# Nanobody swaps against Staphylococcus SecB

Target, the protein-export chaperone SecB from Staphylococcus: MGEVRKDIRFNEPYLKNISFNVNNNFNVEKFEGISEIKLEISKGFEKAFDKENDLKGSSLVSIEIEIGGMEEINPFHIKVEVAAIFEWDNFKPNEVDDYLNINAAAILYSYCRPHISYITSASGLPTYILPFYNFTNNKMNN

Starting nanobody (VHH): DVQLQASGGGSVQAGGSLRLSCVASQNISRFYVMGWYRQVPGSQRERVALIFRVGTSYAGSVEGRFTISRDNAKNSIYLQMNNLKPEDSAVYYCRAYSRGDYWGQGTQVTVSS

Predicted starting complex, target first:
Amino acid sequence: MGEVRKDIRFNEPYLKNISFNVNNNFNVEKFEGISEIKLEISKGFEKAFDKENDLKGSSLVSIEIEIGGMEEINPFHIKVEVAAIFEWDNFKPNEVDDYLNINAAAILYSYCRPHISYITSASGLPTYILPFYNFTNNKMNN
Amino acid sequence: DVQLQASGGGSVQAGGSLRLSCVASQNISRFYVMGWYRQVPGSQRERVALIFRVGTSYAGSVEGRFTISRDNAKNSIYLQMNNLKPEDSAVYYCRAYSRGDYWGQGTQVTVSS
Repeated sequence: MGEVRKDIRFNEPYLKNISFNVNNNFNVEKFEGISEIKLEISKGFEKAFDKENDLKGSSLVSIEIEIGGMEEINPFHIKVEVAAIFEWDNFKPNEVDDYLNINAAAILYSYCRPHISYITSASGLPTYILPFYNFTNNKMNN
Repeated sequence: DVQLQASGGGSVQAGGSLRLSCVASQNISRFYVMGWYRQVPGSQRERVALIFRVGTSYAGSVEGRFTISRDNAKNSIYLQMNNLKPEDSAVYYCRAYSRGDYWGQGTQVTVSS
């Protein structure tokens, strides 16, 4: 047994930007339901490794979520951007890339959920709750 | 609030060197990452070099030629740019990240053939 303990941790995610616009052109007769509102996710990270130990490193990870738009079928247009620092020990470089693309993205996505739920519920429009999203897919399933 | 002041830009011939400085208004030990980005007109800002608590990261186009460093006593980071090429010409911006994302004003670097 020579397994070395993997350790990855993150700071409190920072809400970098949130915008919410009620769509005055919204046509309720064309509305197809909350589950049909367009959801787009953009993510990225920048990382560094310790000079003498490439199993140790840090990354700045970000996610941007865009919901709806200004077409008549959308009640609102929302953009949310959240970022956090992740730091690790005993992670192989390829393993950390997988973690950042999947696990870190999912963590930040979940941090966006209460912001979106609160602001939509406060608007008097149907509350939007972020659906489950599988970050292991190359394309979003909806 | 955090203020970042970038300096050290200028004009230099290809193959030359420049050293950029970025002075923070607060103790830089508080930042998780600081770094340099650059931008040419009409393009997005691109990462040049980052310095984290544990290590550094460089864009492939500058690795081996540029070195980022930190001096906590002077609340500064530096970018030593060696063997400069015309494609390194850009406005260079300092960035710092902690509980906020802060950007300095740019400093122009111009590398002539």

The site on SecB is mostly strand, with hydrophobic Tyr14, Leu60 and Ile85 among charged residues such as Lys16, Glu46 and Glu87. The nanobody meets it with all three CDR loops and part of its framework. Numbering runs sequentially along each chain, not by an antibody scheme.

All structures and binding effects here are computed rather than measured, and may be mistaken. Each mutant is built on and compared with the baseline, the best design so far. Swaps are always in the nanobody.

## 1. Thr56→Gly + Arg99→Tyr + Asp101→Gly

This mutant is predicted to be severely damaging, with no reliable bound structure. In CDR3, Arg99 had a salt bridge to SecB Glu12, which tyrosine cannot replace. Thr56 in CDR2 and Asp101 in CDR3 only grazed the target, but glycines may loosen both loops. No swap can be blamed individually.

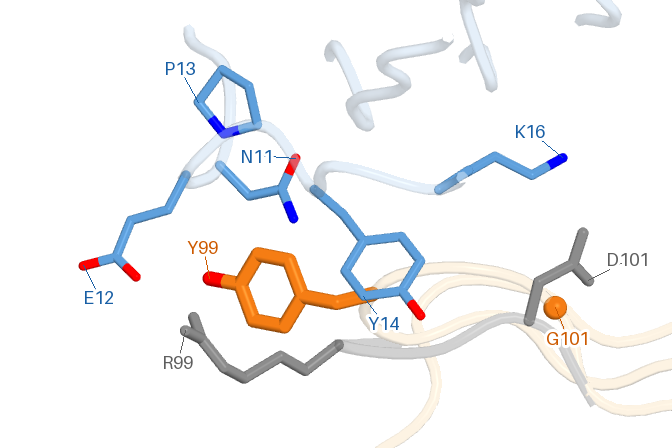
Arg99→Tyr + Asp101→Gly, laid onto the baseline pose near SecB Glu12, Tyr14 and Lys16, with old side chains gray, new ones orange and target residues blue. Dashes in these pictures mark polar contacts in a single prediction; the discussion ignores those that don't recur across predictions.

## 2. Leu50→Asn + Thr56→Ile

This CDR2 pair is predicted to be beneficial and becomes the baseline. Leu50 lay against SecB Glu46, whereas Asn50 hydrogen-bonds to it, plausibly a better match for a carboxylate. Ile56 remains peripheral, and the backbone of nanobody Val54 gains a hydrogen bond to SecB Ser58. The swaps share the credit.

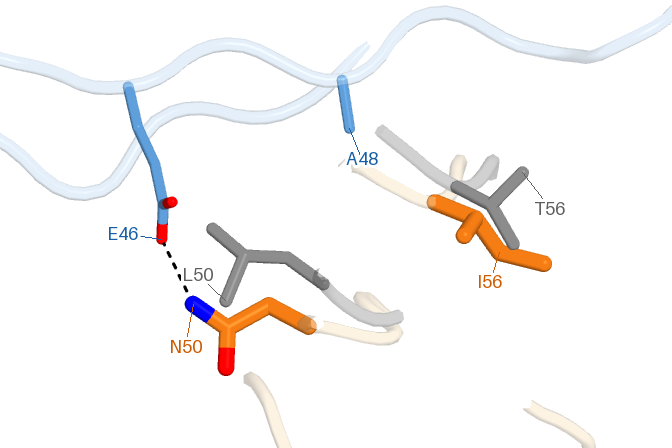
Leu50→Asn + Thr56→Ile beside SecB Glu46 and Ala48.

## 3. Asn50→Thr + Ile56→Met + Arg99→Ala

The mutant is a poorer predicted binder. Thr50 loses the hydrogen bond to SecB Glu46, and Ala99 the salt bridge to Glu12. Met56 reaches SecB Lys51, and nanobody Tyr37 and Arg95 engage Glu46, but these gains apparently fall short.

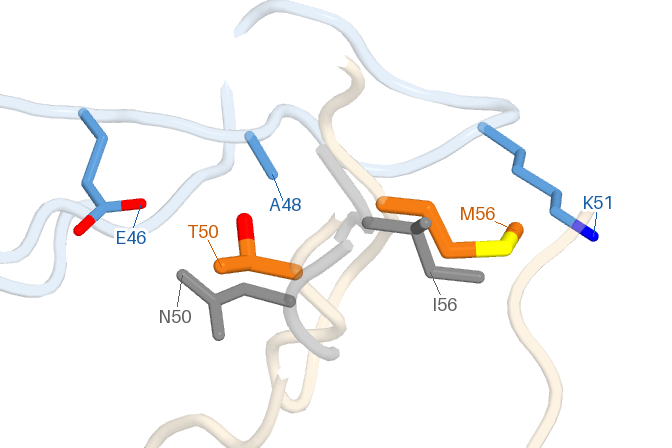
Ile56→Met + Asn50→Thr with SecB Glu46, Ala48 and Lys51.

## 4. Tyr97→Asn + Gly100→Ala

These CDR3 swaps are predicted to be neutral, so the baseline stands. Asn97 keeps contact with SecB Tyr14 and trades Leu60 and Ile85 for a hydrogen bond to Asn11, perhaps an even exchange. Ala100 has no consistent partner.

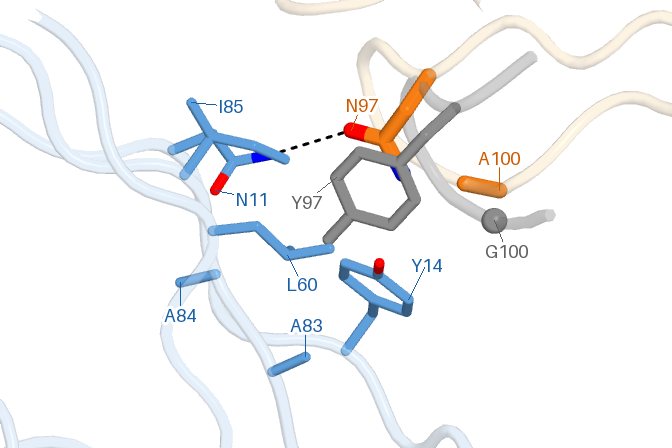
Tyr97→Asn + Gly100→Ala near SecB Asn11, Tyr14, Leu60 and Ile85.

## 5. Gly55→Ser + Asp101→Glu

The predicted effect is strongly deleterious, and no dependable complex emerges. Gly55 in CDR2 skimmed SecB Ala48, Phe49 and Asp50, while Asp101 skimmed Tyr14 and Lys16. Such light contacts do not explain the loss, though the loop may need glycine's backbone freedom at 55.

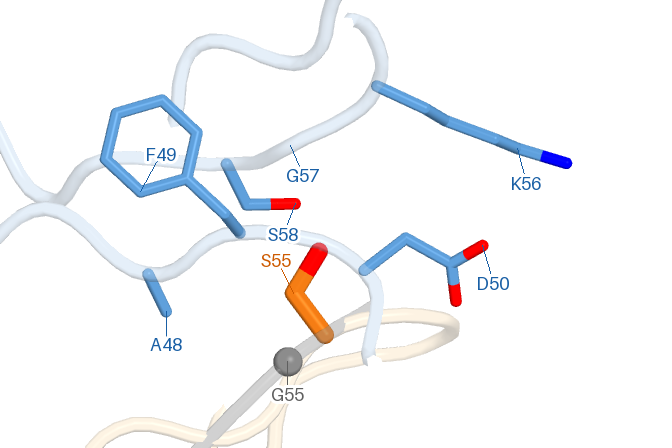
Gly55→Ser near SecB Ala48, Phe49 and Asp50.

## 6. Asn50→Tyr + Ile56→Ala + Asp101→Asn

Together these are predicted to be damaging. Tyr50 rests against SecB Glu46 and Leu60 but drops the hydrogen bond, and nanobody Val54 loses its backbone bond to Ser58. Ala56 and Asn101 make only glancing contacts. Added bulk at 50 may be a poor substitute for a polar partner.

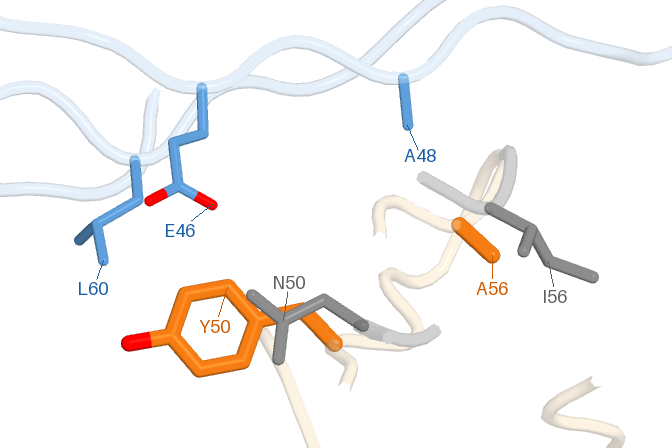
Asn50→Tyr + Ile56→Ala beside SecB Glu46, Ala48 and Leu60.

## 7. Arg53→Lys

This single CDR2 swap gives a poorer predicted binder. Arg53 formed a salt bridge with SecB Glu87, which Lys53 scarcely reaches. The charge is unchanged, so arginine's length and broad guanidinium group probably matter.

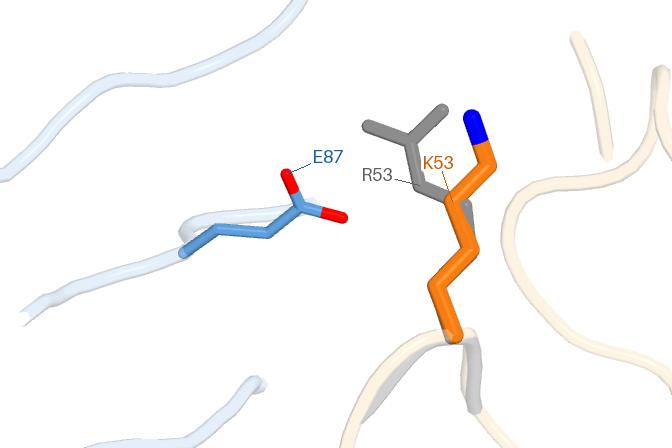
Arg53→Lys opposite SecB Glu87.

## 8. Tyr32→Ile + Phe52→Leu

The pair is predicted to be highly deleterious, leaving no credible pose. Tyr32 in CDR1 covered SecB Asn11 and Ile85, and Phe52 in CDR2 spanned Glu46, Ala48, Ser58, Ser59, Leu60 and Ile85. Smaller aliphatic side chains may cover this surface poorly, although either swap could be responsible.

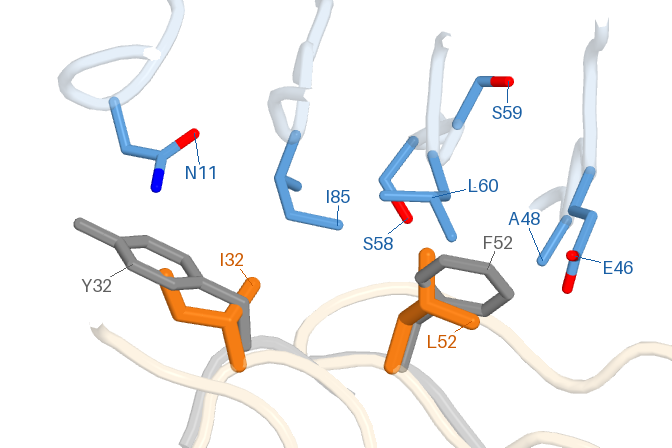
Phe52→Leu + Tyr32→Ile among SecB Asn11, Ala48, Leu60 and Ile85.

## 9. Phe52→Arg

Alone, this swap makes a far poorer predicted binder, without a trustworthy docked structure. A flexible, charged side chain replaces the flat ring against SecB Ala48, Leu60 and Ile85. Burying that charge is probably costly, even with Glu46 nearby.

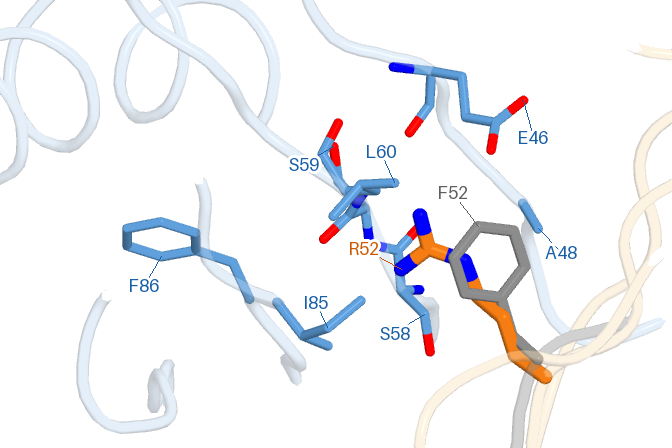
Phe52→Arg, laid onto the baseline pose by SecB Glu46, Ala48, Leu60 and Ile85.

## 10. Tyr32→Leu + Val54→Met

This combination is predicted to be very damaging. Leu32 still meets SecB Asn11 and Ile85. Met54 retains Lys56 and Gly57 and reaches Glu87, but loses Asp50 and the backbone bond to Ser58. The longer side chain may displace CDR2, or the missing ring at 32 may matter more than the contacts show.

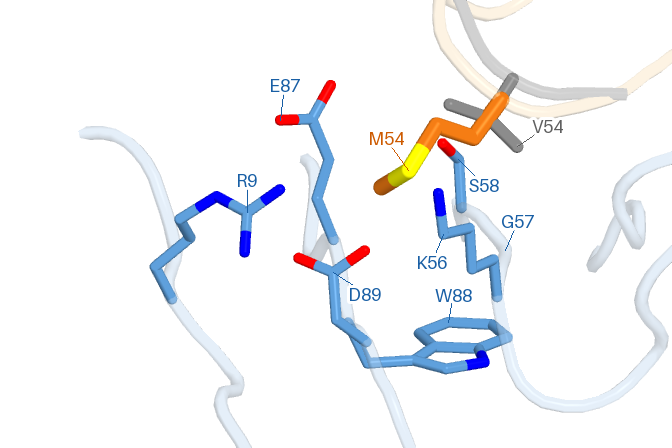
Val54→Met near SecB Lys56, Gly57, Ser58 and Glu87.

## 11. Gly100→Val

The swap is predicted to be tolerated, with no clear gain, and is not kept. Gly100 brushed SecB Tyr14, while Val100 has no lasting contact. Despite small rearrangements elsewhere, this CDR3 position seems to contribute little directly.

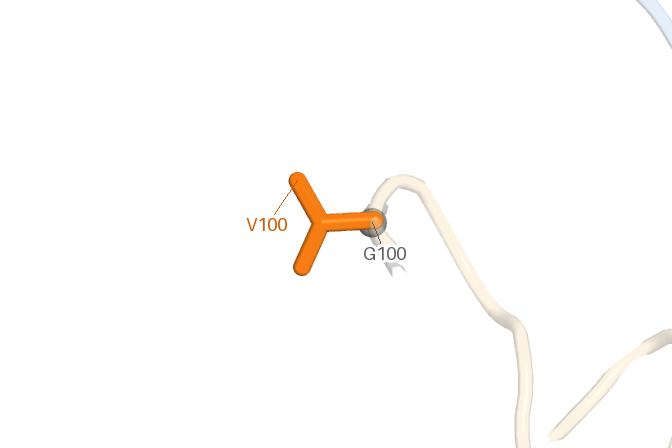
Gly100→Val, with the old binder laid onto the new pose and no target residue close enough to draw.

## 12. Phe52→His + Asp101→Lys

This mutant is a much poorer predicted binder, and its pose is uncertain. Histidine offers a smaller, more polar ring to SecB Leu60 and Ile85, while Lys101 could bring positive charge near Lys16. Either may hurt, but the result fits the earlier losses on replacing Phe52.

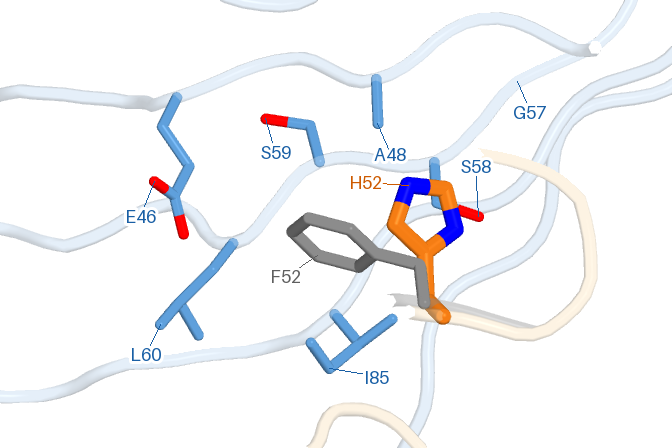
Phe52→His, laid onto the baseline pose by SecB Ala48, Ser58, Leu60 and Ile85.

## 13. Val33→Leu

This CDR1 swap is predicted to be advantageous and is carried forward. Val33 just reached SecB Ile85, and Leu33 lightly touches Leu60 as well. Nanobody Asn50 and Ser57 also settle against Glu46. The direct change is small, so the longer side chain may help by adjusting the fit around it.

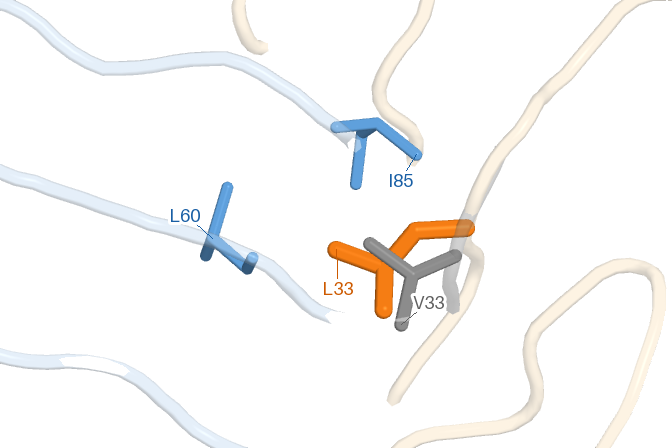
Val33→Leu beside SecB Leu60 and Ile85.

## 14. Tyr97→Phe

The predicted effect is neutral, and Tyr97 stays. Phenylalanine preserves contact with SecB Tyr14 and Ile85 but cannot hydrogen-bond to the Ala83 backbone. That bond appears dispensable.

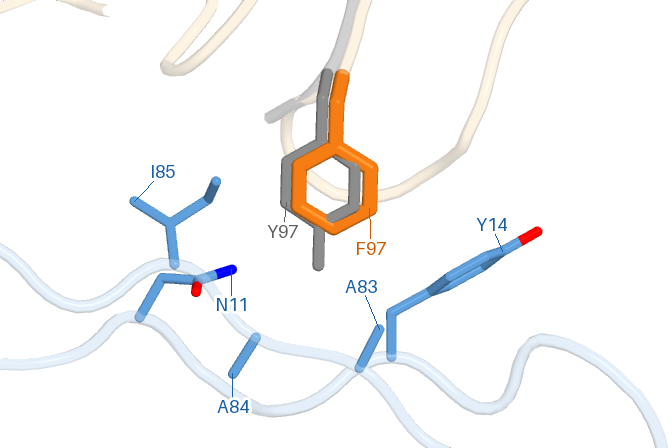
Tyr97→Phe near SecB Tyr14, Ala83 and Ile85.

## 15. Ser57→Gly

The mutant is a better predicted binder and becomes the baseline. This CDR2 swap gives up serine's hydrogen bond to SecB Glu46, leaving faint contact with Lys47 and Ala48.

In the framework, Tyr37 now hydrogen-bonds to Glu46, while Arg47 exchanges its Glu46 salt bridge for a bond to SecB's Lys47 backbone. Nanobody Val54 gains a backbone-to-backbone bond with Ser58. Removing the side chain may let the neighbours seat better.

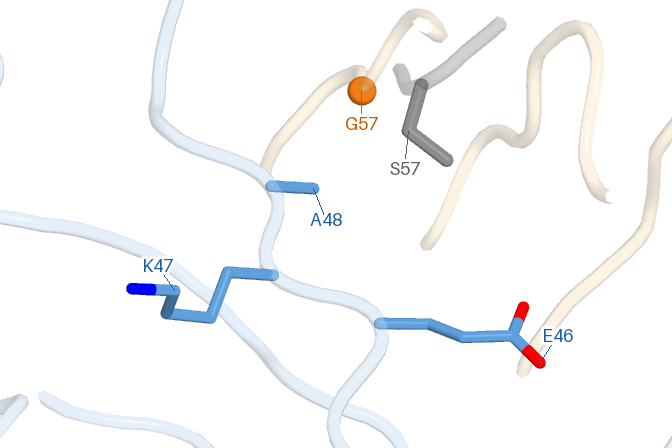
Ser57→Gly beside SecB Glu46, Lys47 and Ala48.

## 16. Tyr97→Ile + Gly100→His + Asp101→Glu

These CDR3 swaps are predicted to be beneficial, and all are kept. Ile97 loses the bond to SecB Ala83 but nestles against Tyr14, Leu60 and Ile85, a suitable setting for a branched hydrocarbon. The longer Glu101 lies against Tyr14 and hydrogen-bonds to it, while His100 finds no regular partner.

The gain comes despite lost backbone bonds in CDR2 and cannot be assigned to one swap. Since Glu101 is accommodated here, Ser55 looks the likelier problem in mutant 5.

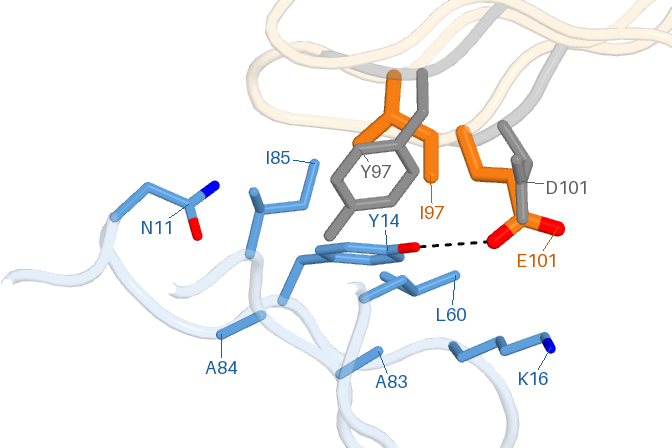
Tyr97→Ile + Asp101→Glu near SecB Tyr14, Lys16, Leu60 and Ile85.

## 17. Val54→Thr + Ile97→Arg

The pair is predicted to be strongly damaging and is dropped. Thr54 hydrogen-bonds to SecB Asp50, Ser58 and Glu87 but no longer leans on Lys56 and Gly57. Arg97 keeps only Tyr14, and nanobody Tyr32 and Phe52 lose Ile85 and Leu60, respectively. Asn97 was tolerated earlier, so arginine's size or charge, or Thr54, may be what disturbs the packing.

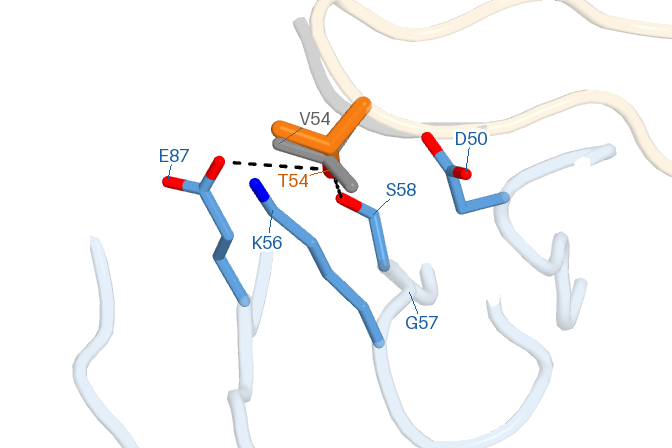
Val54→Thr among SecB Asp50, Lys56, Gly57, Ser58 and Glu87.

## What the predictions favor against SecB

The best design is mutant 16, a far better predicted binder than the start, with a confidently modelled interface. It carries Val33→Leu + Leu50→Asn + Thr56→Ile + Ser57→Gly + Tyr97→Ile + Gly100→His + Asp101→Glu.

Final sequence: DVQLQASGGGSVQAGGSLRLSCVASQNISRFYLMGWYRQVPGSQRERVANIFRVGIGYAGSVEGRFTISRDNAKNSIYLQMNNLKPEDSAVYYCRAISRHEYWGQGTQVTVSS

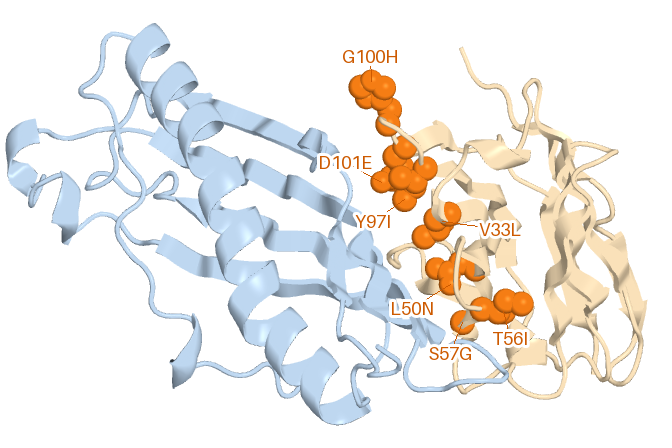
The final complex, with SecB pale blue, the nanobody pale orange and side chains that differ from the start as orange spheres.

The predictions favor hydrophobic cover for SecB Leu60 and Ile85, centred on nanobody Phe52 and supported by Tyr32, Leu33 and Ile97. Around it, they favor polar partners: nanobody Asn50, Tyr37 and Arg95 for SecB Glu46, Arg53 for Glu87, and Glu101 for Tyr14. CDR2 does best with compact Val54 and glycine at 55 and 57. Position 100 is permissive, and 97 accepts several uncharged side chains.

The clearest swaps to avoid are Phe52→Arg and Arg53→Lys, each predicted to be deleterious alone. Other replacements of Phe52, and changes to Tyr32, Val54, Gly55 or Arg99, also deserve caution, as does arginine at 97, though that evidence comes only from combined swaps.